# Minibinder mutations against a Pseudomonas DUF1311 protein

The target was a DUF1311 domain-containing protein from the Pseudomonas aeruginosa group, possibly a single domain of it. Its binding site combined a helical surface with a neighbouring loop. All structures and binding outcomes here were computed, not measured.

Target sequence: MRRLFGLLFLCATANAAEPTFIQKLDGLAAQCAVDGSRKYTEAELALRDHGESSKQYKAALGDAYTAASSCVQVSLPKGRDALRSEALKSPNLKERLADAYAAWVGYMDWLKTPHSWADDGAQKSAYETARNRLQAEIDIQ

Starting minibinder: MEFTFADLIEDNEELAEYPDELEAIRELIEILDDALDGENVDVAEEILAELKELYDDGVDDPADRLIFKPVINYAEDVLAAARAQ

Here is the predicted structure of the unmutated complex.
């Protein structure tokens, strides 16, 4: 039974593909960056082709703002649920998990508005720093 | 019809000054996008690594960092979203 559990869980838990807490937060933020920045690029093309005062530009820009803010709104509770679940599994990491999550919220707040992929955003760097500190804590366990 | 990354780089005037690099980037991103559509995350990982090598080879050239940075950011975002699925 233990061997069958191990084998079945390893095969069914090709959950080695199951995302880690860090991968979940990274993926949620990345999806919102993609949703916002693709539509922002469309708005930039509309600006070039039709001008700043055009209905086409204003509509495309509004669509980009809606896509970015809607993604963030849907994703924030998912990140909070991931934090709660991970903190229960690893209570000794609770402080580092909360720090990474807090920085992630700041990054998501920046992502509420669409951006060019040329923009770095200080909130992105702050999240990456907190995330990397969490990973270092995981590694020394 | 959804915009592709090729539409993004079409407006980047700095990339237009480097047509050979632009073509290589377009080819790599097309392969990346195709790999992610087919759920071939391993191939997408290899393409991201290749894009990073191109960026790192230009580490002493600020223009290469400015030109390739949006490409790296795009590739990292689409791959991070795919890994979370």

Each design was built on the incumbent, the best binder so far. Mutated residues are always the binder's, and the partners they touch are the target's.

## Lys69Arg and Asn73Leu

In the binder's fourth helix, Lys69 formed a salt bridge with Asp120, and Asn73 hydrogen-bonded to the Trp117 backbone. With both mutations made, binding was likely to be far poorer. No reliable pose emerged. Leucine's side chain cannot hydrogen-bond, a possible cause, though arginine may have contributed.

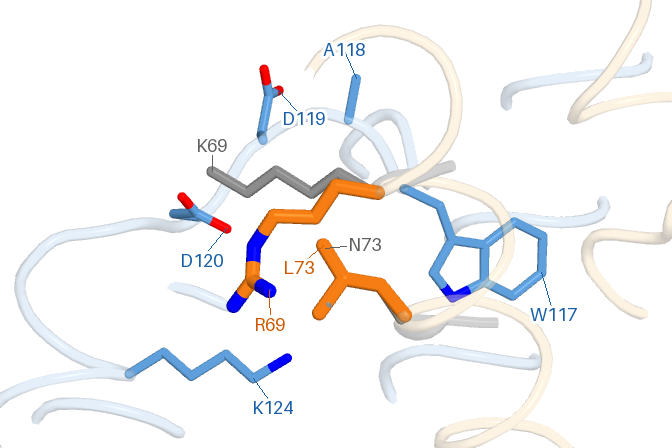
Lys69Arg and Asn73Leu overlaid on the earlier pose near target Trp117 and Asp120, with old side chains gray, new ones orange and target residues blue. The close-ups each come from a single predicted structure, whose polar contacts are dashed; some don't hold up in repeat predictions, and the text doesn't count them.

## Tyr74Trp and Asp77Arg

Further along that helix, Tyr74 lay against Trp117, while Asp77 touched Ala30 and hydrogen-bonded to Trp117. For predicted binding, the pair was highly detrimental. Arg77 hydrogen-bonded to Ser37 but approached Lys124, probably causing repulsion. Trp74 still touched Trp117, but the binder shifted, loosening its hold through Lys69 and Asn73.

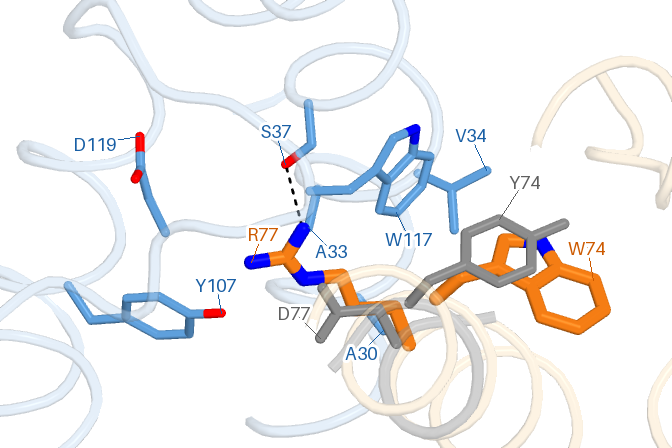
Tyr74Trp and Asp77Arg near target Ala33, Ser37 and Trp117.

## Asp7Ile and Lys69His

Asp7, in the first helix, grazed Thr41 and Leu45, while Lys69 paired with Asp120. When these mutations went in, predicted affinity fell sharply. The binder had no dependable placement, leaving the cause unclear.

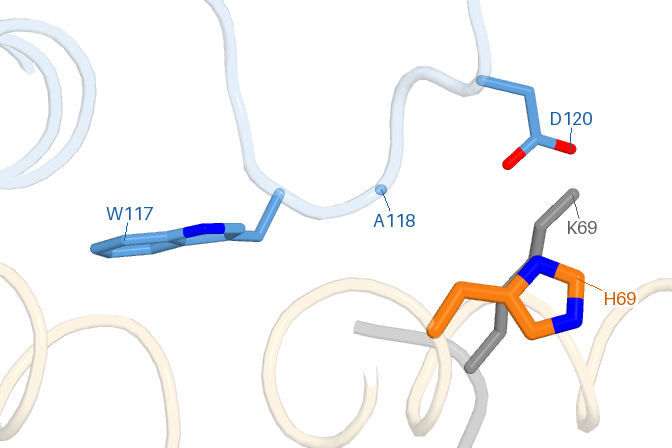
Lys69His overlaid on the earlier pose near target Trp117 and Asp120.

## Asp7Thr and Lys69His

The same peripheral aspartate and salt-bridging lysine were replaced. This binder roughly matched the incumbent in predicted binding and was not kept. His69 hydrogen-bonded to Asp120, and Thr7 brushed Leu45. Histidine could thus be tolerated, implicating isoleucine, alone or in combination, in the previous loss.

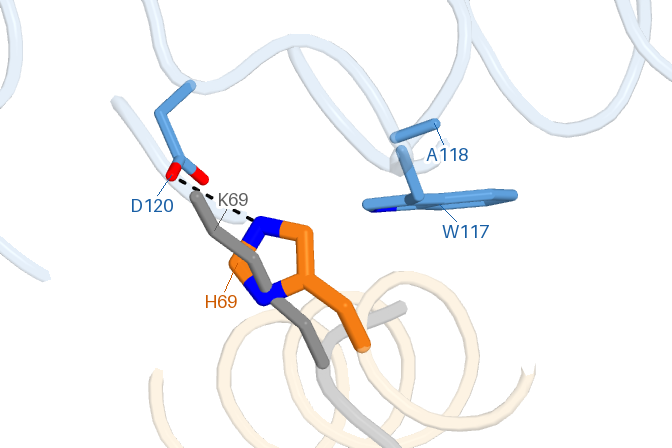
Lys69His beside target Trp117, Ala118 and Asp120.

## Phe3Lys and Ala84Gln

Near the binder's ends, Phe3 rested on Glu42 and Leu45, and Ala84 on Gly27. Once both were mutated, the modelled interaction was severely undermined. No convincing pose remained. Losing an aromatic contact or crowding the glycine could each explain this.

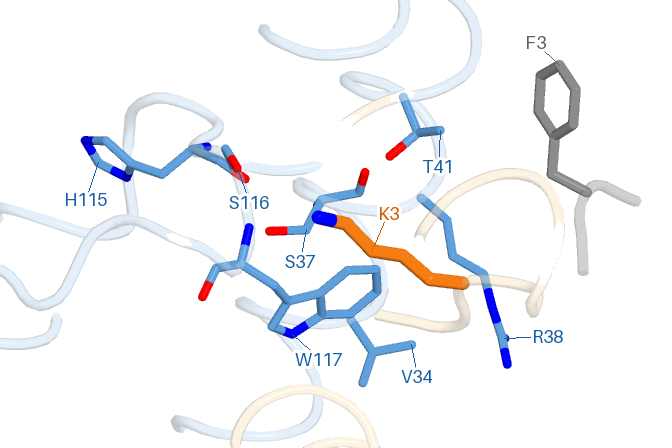
Phe3Lys overlaid on the earlier pose near target Arg38, Thr41 and Trp117.

## Tyr74Lys and Arg83Glu

Tyr74 leaned on Trp117, whereas Arg83, late in the same helix, only skimmed Pro19. The mutant complex was likely far looser than the incumbent's. Its geometry was uncertain, but lysine may have been a poor substitute for a ring against tryptophan.

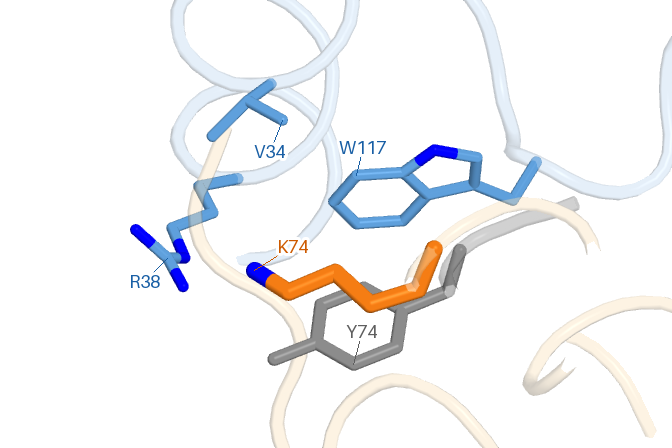
Tyr74Lys overlaid on the earlier pose near target Val34, Arg38 and Trp117.

## Asp7Glu and Asp77Leu

Asp7 sat at the edge by Thr41 and Leu45, and Asp77 hydrogen-bonded to Trp117. With these mutations, binding was likely to be poorer. Glu7 had no lasting contact. Leu77 covered Ala30, Ala33, Val34 and Trp117, but this hydrophobic gain apparently did not offset the missing hydrogen bond and shifted pose.

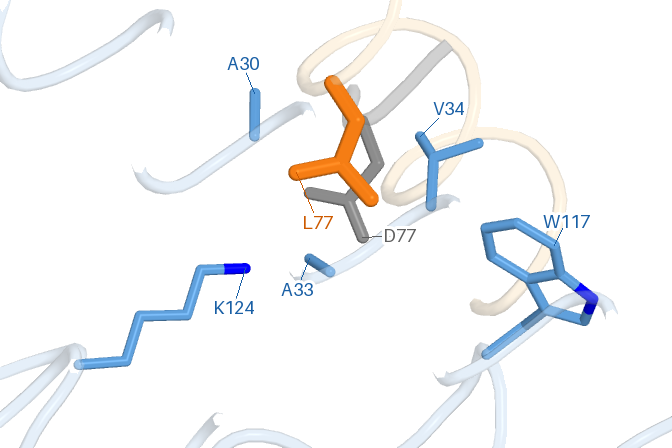
Asp77Leu among target Ala30, Ala33, Val34 and Trp117.

## Asp7Glu and Asp77Glu

The same aspartates, by Leu45 and Trp117 respectively, both became glutamate. For predicted binding, this was strongly detrimental, despite a new salt bridge from Glu77 to Lys124. As with arginine and leucine at 77, the binder shifted and Asn73 stopped packing against Trp117, suggesting that larger side chains fitted poorly here.

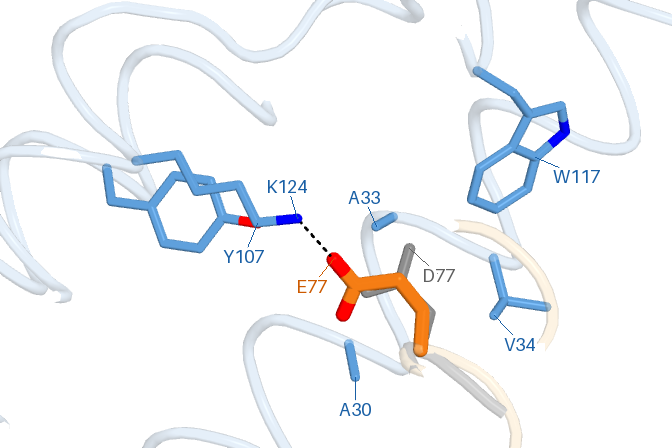
Asp77Glu near target Ala33, Trp117 and Lys124.

## Glu2Gln and Pro70Phe

Glu2, in the opening loop, brushed Arg38, and Pro70, in the fourth helix, touched Trp117 and Ala118. When both mutations went in, predicted affinity rose, making this the incumbent. The binder adopted a different pose, with Phe70 against Ser37 and Trp117 and Gln2 making no stable contact. The ring plausibly buried more surface than proline, though neither mutation was tested alone.

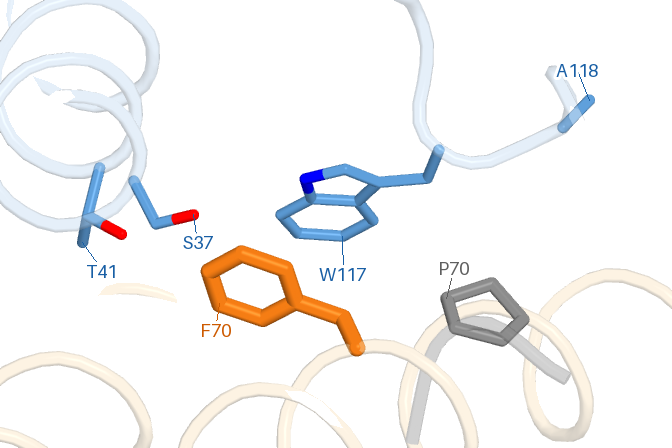
Pro70Phe near target Ser37, Thr41 and Trp117.

## Asn12Arg and Ala81Asn

Loop residue Asn12 had no steady partner, and Ala81, in the fourth helix, touched Gln31. The mutant was predicted to underperform the incumbent. Arg12 found no partner either, while Asn81 hydrogen-bonded to Gln31 in a different pose. That bond may not have repaid the cost of burying a polar group.

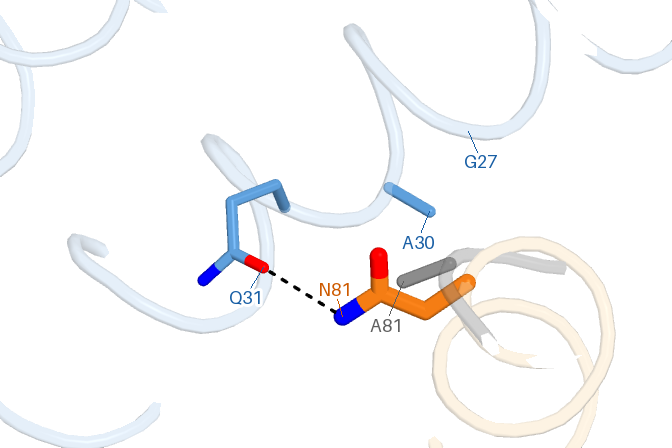
Ala81Asn beside target Gly27, Ala30 and Gln31.

## Leu22Asn and Asn73Asp

Leu22, in the second helix, nestled against Glu44, Leu45 and Arg48, while Asn73 now only grazed Lys124. Once both were replaced, the modelled interaction was greatly weakened. No credible pose was found, perhaps because asparagine could not reproduce leucine's nonpolar packing.

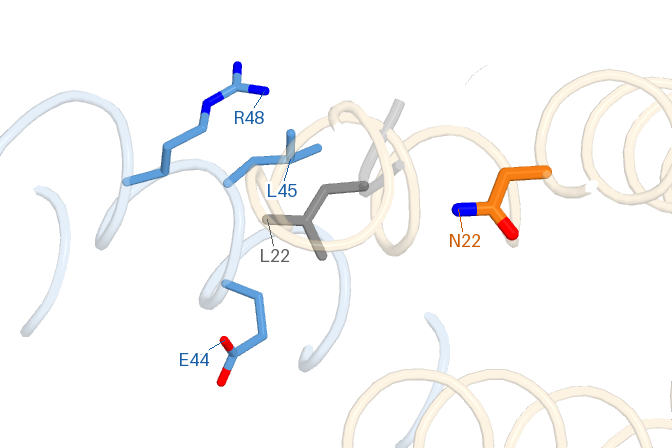
Leu22Asn overlaid on the earlier pose near target Glu44, Leu45 and Arg48.

## Phe5Asp and Ala81Ile

Phe5, in the first helix, made no consistent contact, and Ala81 touched Gln31. The mutant complex was likely tighter, and this design became the incumbent. In a shifted pose, Ile81 spanned Ala30, Gln31 and Val34, while Asp5 merely brushed Lys58. This largely nonpolar patch seemed to suit isoleucine better than asparagine, although the accompanying mutations differed.

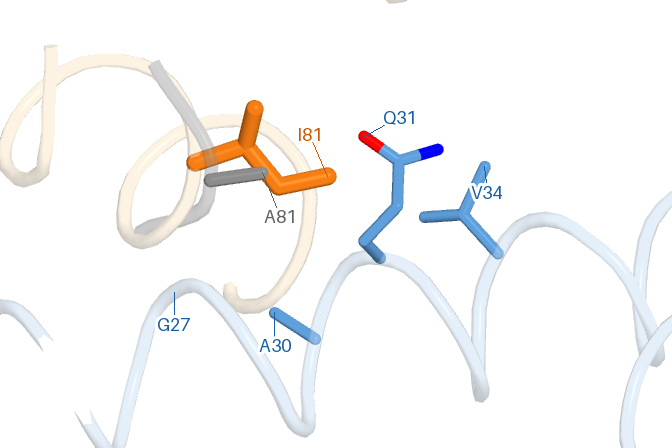
Ala81Ile against target Ala30, Gln31 and Val34.

## Glu13Pro and Asp77Asn

Loop residue Glu13 touched Leu47 and lay near the like-charged Glu52, while Asp77 rested on Ala30. With both mutations, binding was likely to be better, and both were carried forward. Pro13 packed against Tyr40 and Ala118, its backbone hydrogen-bonding to Tyr40, and Asn77 stayed on Ala30. Binder Ile9 gained Pro114, His115 and Ser116, though Lys69 lost its salt bridge. Removing repulsion and stiffening the loop may both have helped.

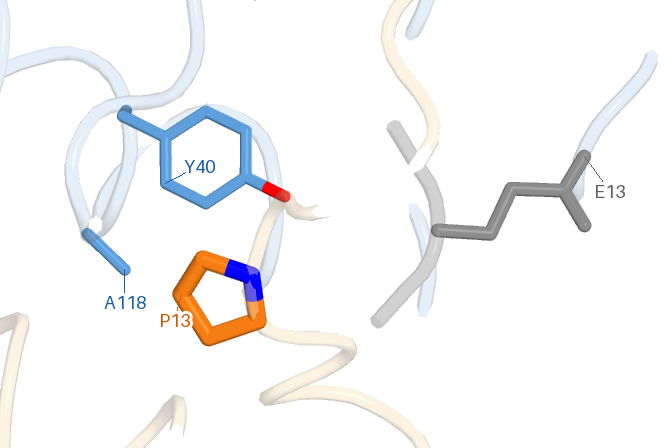
Glu13Pro beside target Tyr40 and Ala118, with the old binder overlaid on the new pose.

## Ile9Trp and Gln85Trp

Ile9 fitted against the loop from Pro114 to Ser116, and terminal Gln85 skimmed Ala17 and Pro19. For predicted binding, the tryptophans were very detrimental. Trp85 had no stable partner. Trp9 reached Leu61, Pro114 and Trp117, but its bulk probably displaced the binder's loop: Asp11 and Asn12 lost Ser116, and Pro13 stopped packing against Tyr40.

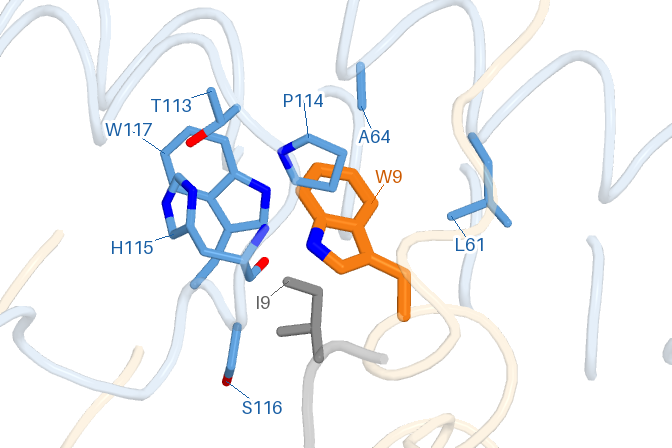
Ile9Trp near target Leu61, Pro114 and Trp117, with the old binder overlaid on the new pose.

## Glu23Lys and Gln85Asp

Glu23, in the second helix, formed a salt bridge with Arg48, while Gln85 lightly touched Ala17 and Pro19. When these mutations went in, predicted affinity fell. The pose changed, and neither new residue held a contact. Reversing the charge facing Arg48 was the likelier cause.

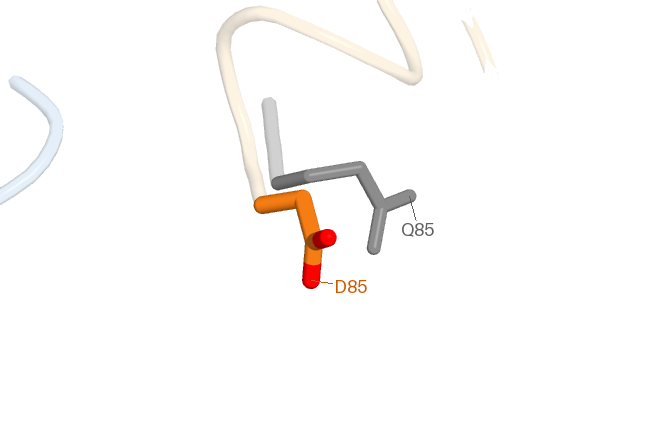
Gln85Asp, with no target residue close enough to draw.

## Ala16Val and Tyr74Trp

Loop residue Ala16 sat against Glu44, Leu47 and Arg48, its backbone hydrogen-bonding to Glu44. Tyr74 now lay on Val34 and hydrogen-bonded to Arg38. The mutant was predicted to fall far short of the incumbent. Neither replacement kept a steady contact, and the shift pulled binder Ile9 off the target loop. Either larger side chain may have overfilled its space.

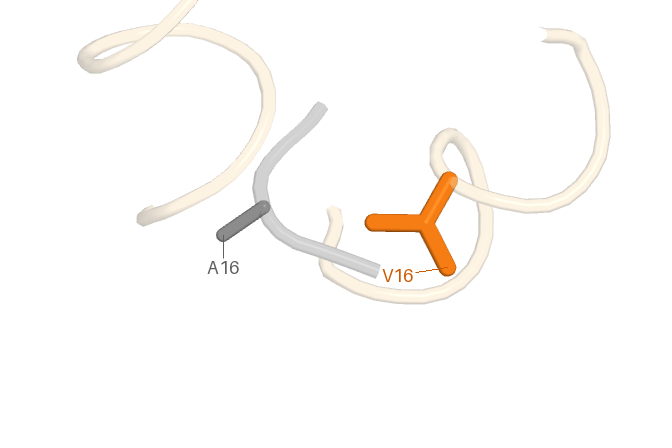
Ala16Val, with the old binder overlaid on the new pose and no target residue close enough to draw.

## The resulting binder

The best design carried Glu2Gln, Phe5Asp, Glu13Pro, Pro70Phe, Asp77Asn and Ala81Ile. It was predicted to bind far better than the starting binder, with a confidently modelled interface.

Final sequence: MQFTDADLIEDNPELAEYPDELEAIRELIEILDDALDGENVDVAEEILAELKELYDDGVDDPADRLIFKFVINYAENVLAIARAQ

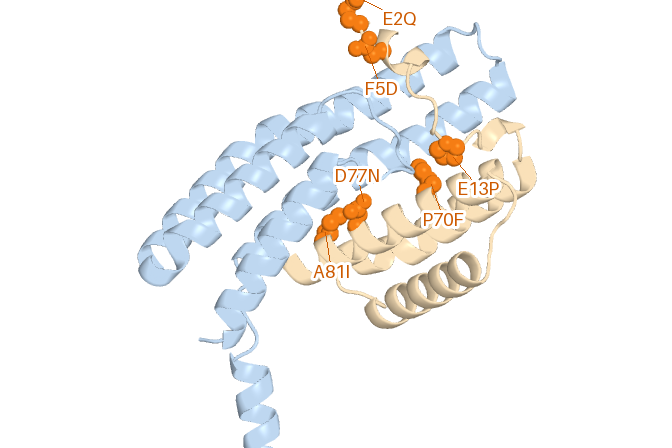
The final complex, with the target pale blue, the binder pale orange and the mutated side chains as orange spheres.

## What this target wants

Because mutations came in pairs, individual preferences remain inferences. Along the binder's fourth helix, the predictions favored an aromatic ring at 70 against target Ser37, Tyr40, Thr41 and Trp117, and tyrosine at 74 against Val34 and Arg38. They also favored a short polar residue at 77 over Ala30, and a branched hydrophobic one at 81 against Ala30, Gln31 and Val34.

In the binder's early loop, they favored isoleucine at 9 against target residues 114 to 116, proline at 13 beside Tyr40, and a small residue at 16, whose backbone bonded to Glu44. The second helix contributed nonpolar Leu22 against target Leu45, and acidic Glu23 and Asp33 opposite Arg48 and Arg38.

The predictions disfavored designs with added bulk at 9, 16 or 77, a replacement for Tyr74, asparagine at 22 or 81, or a positive charge at 23. A new salt bridge or hydrogen bond was no guarantee of better predicted binding when the rest of the interface moved.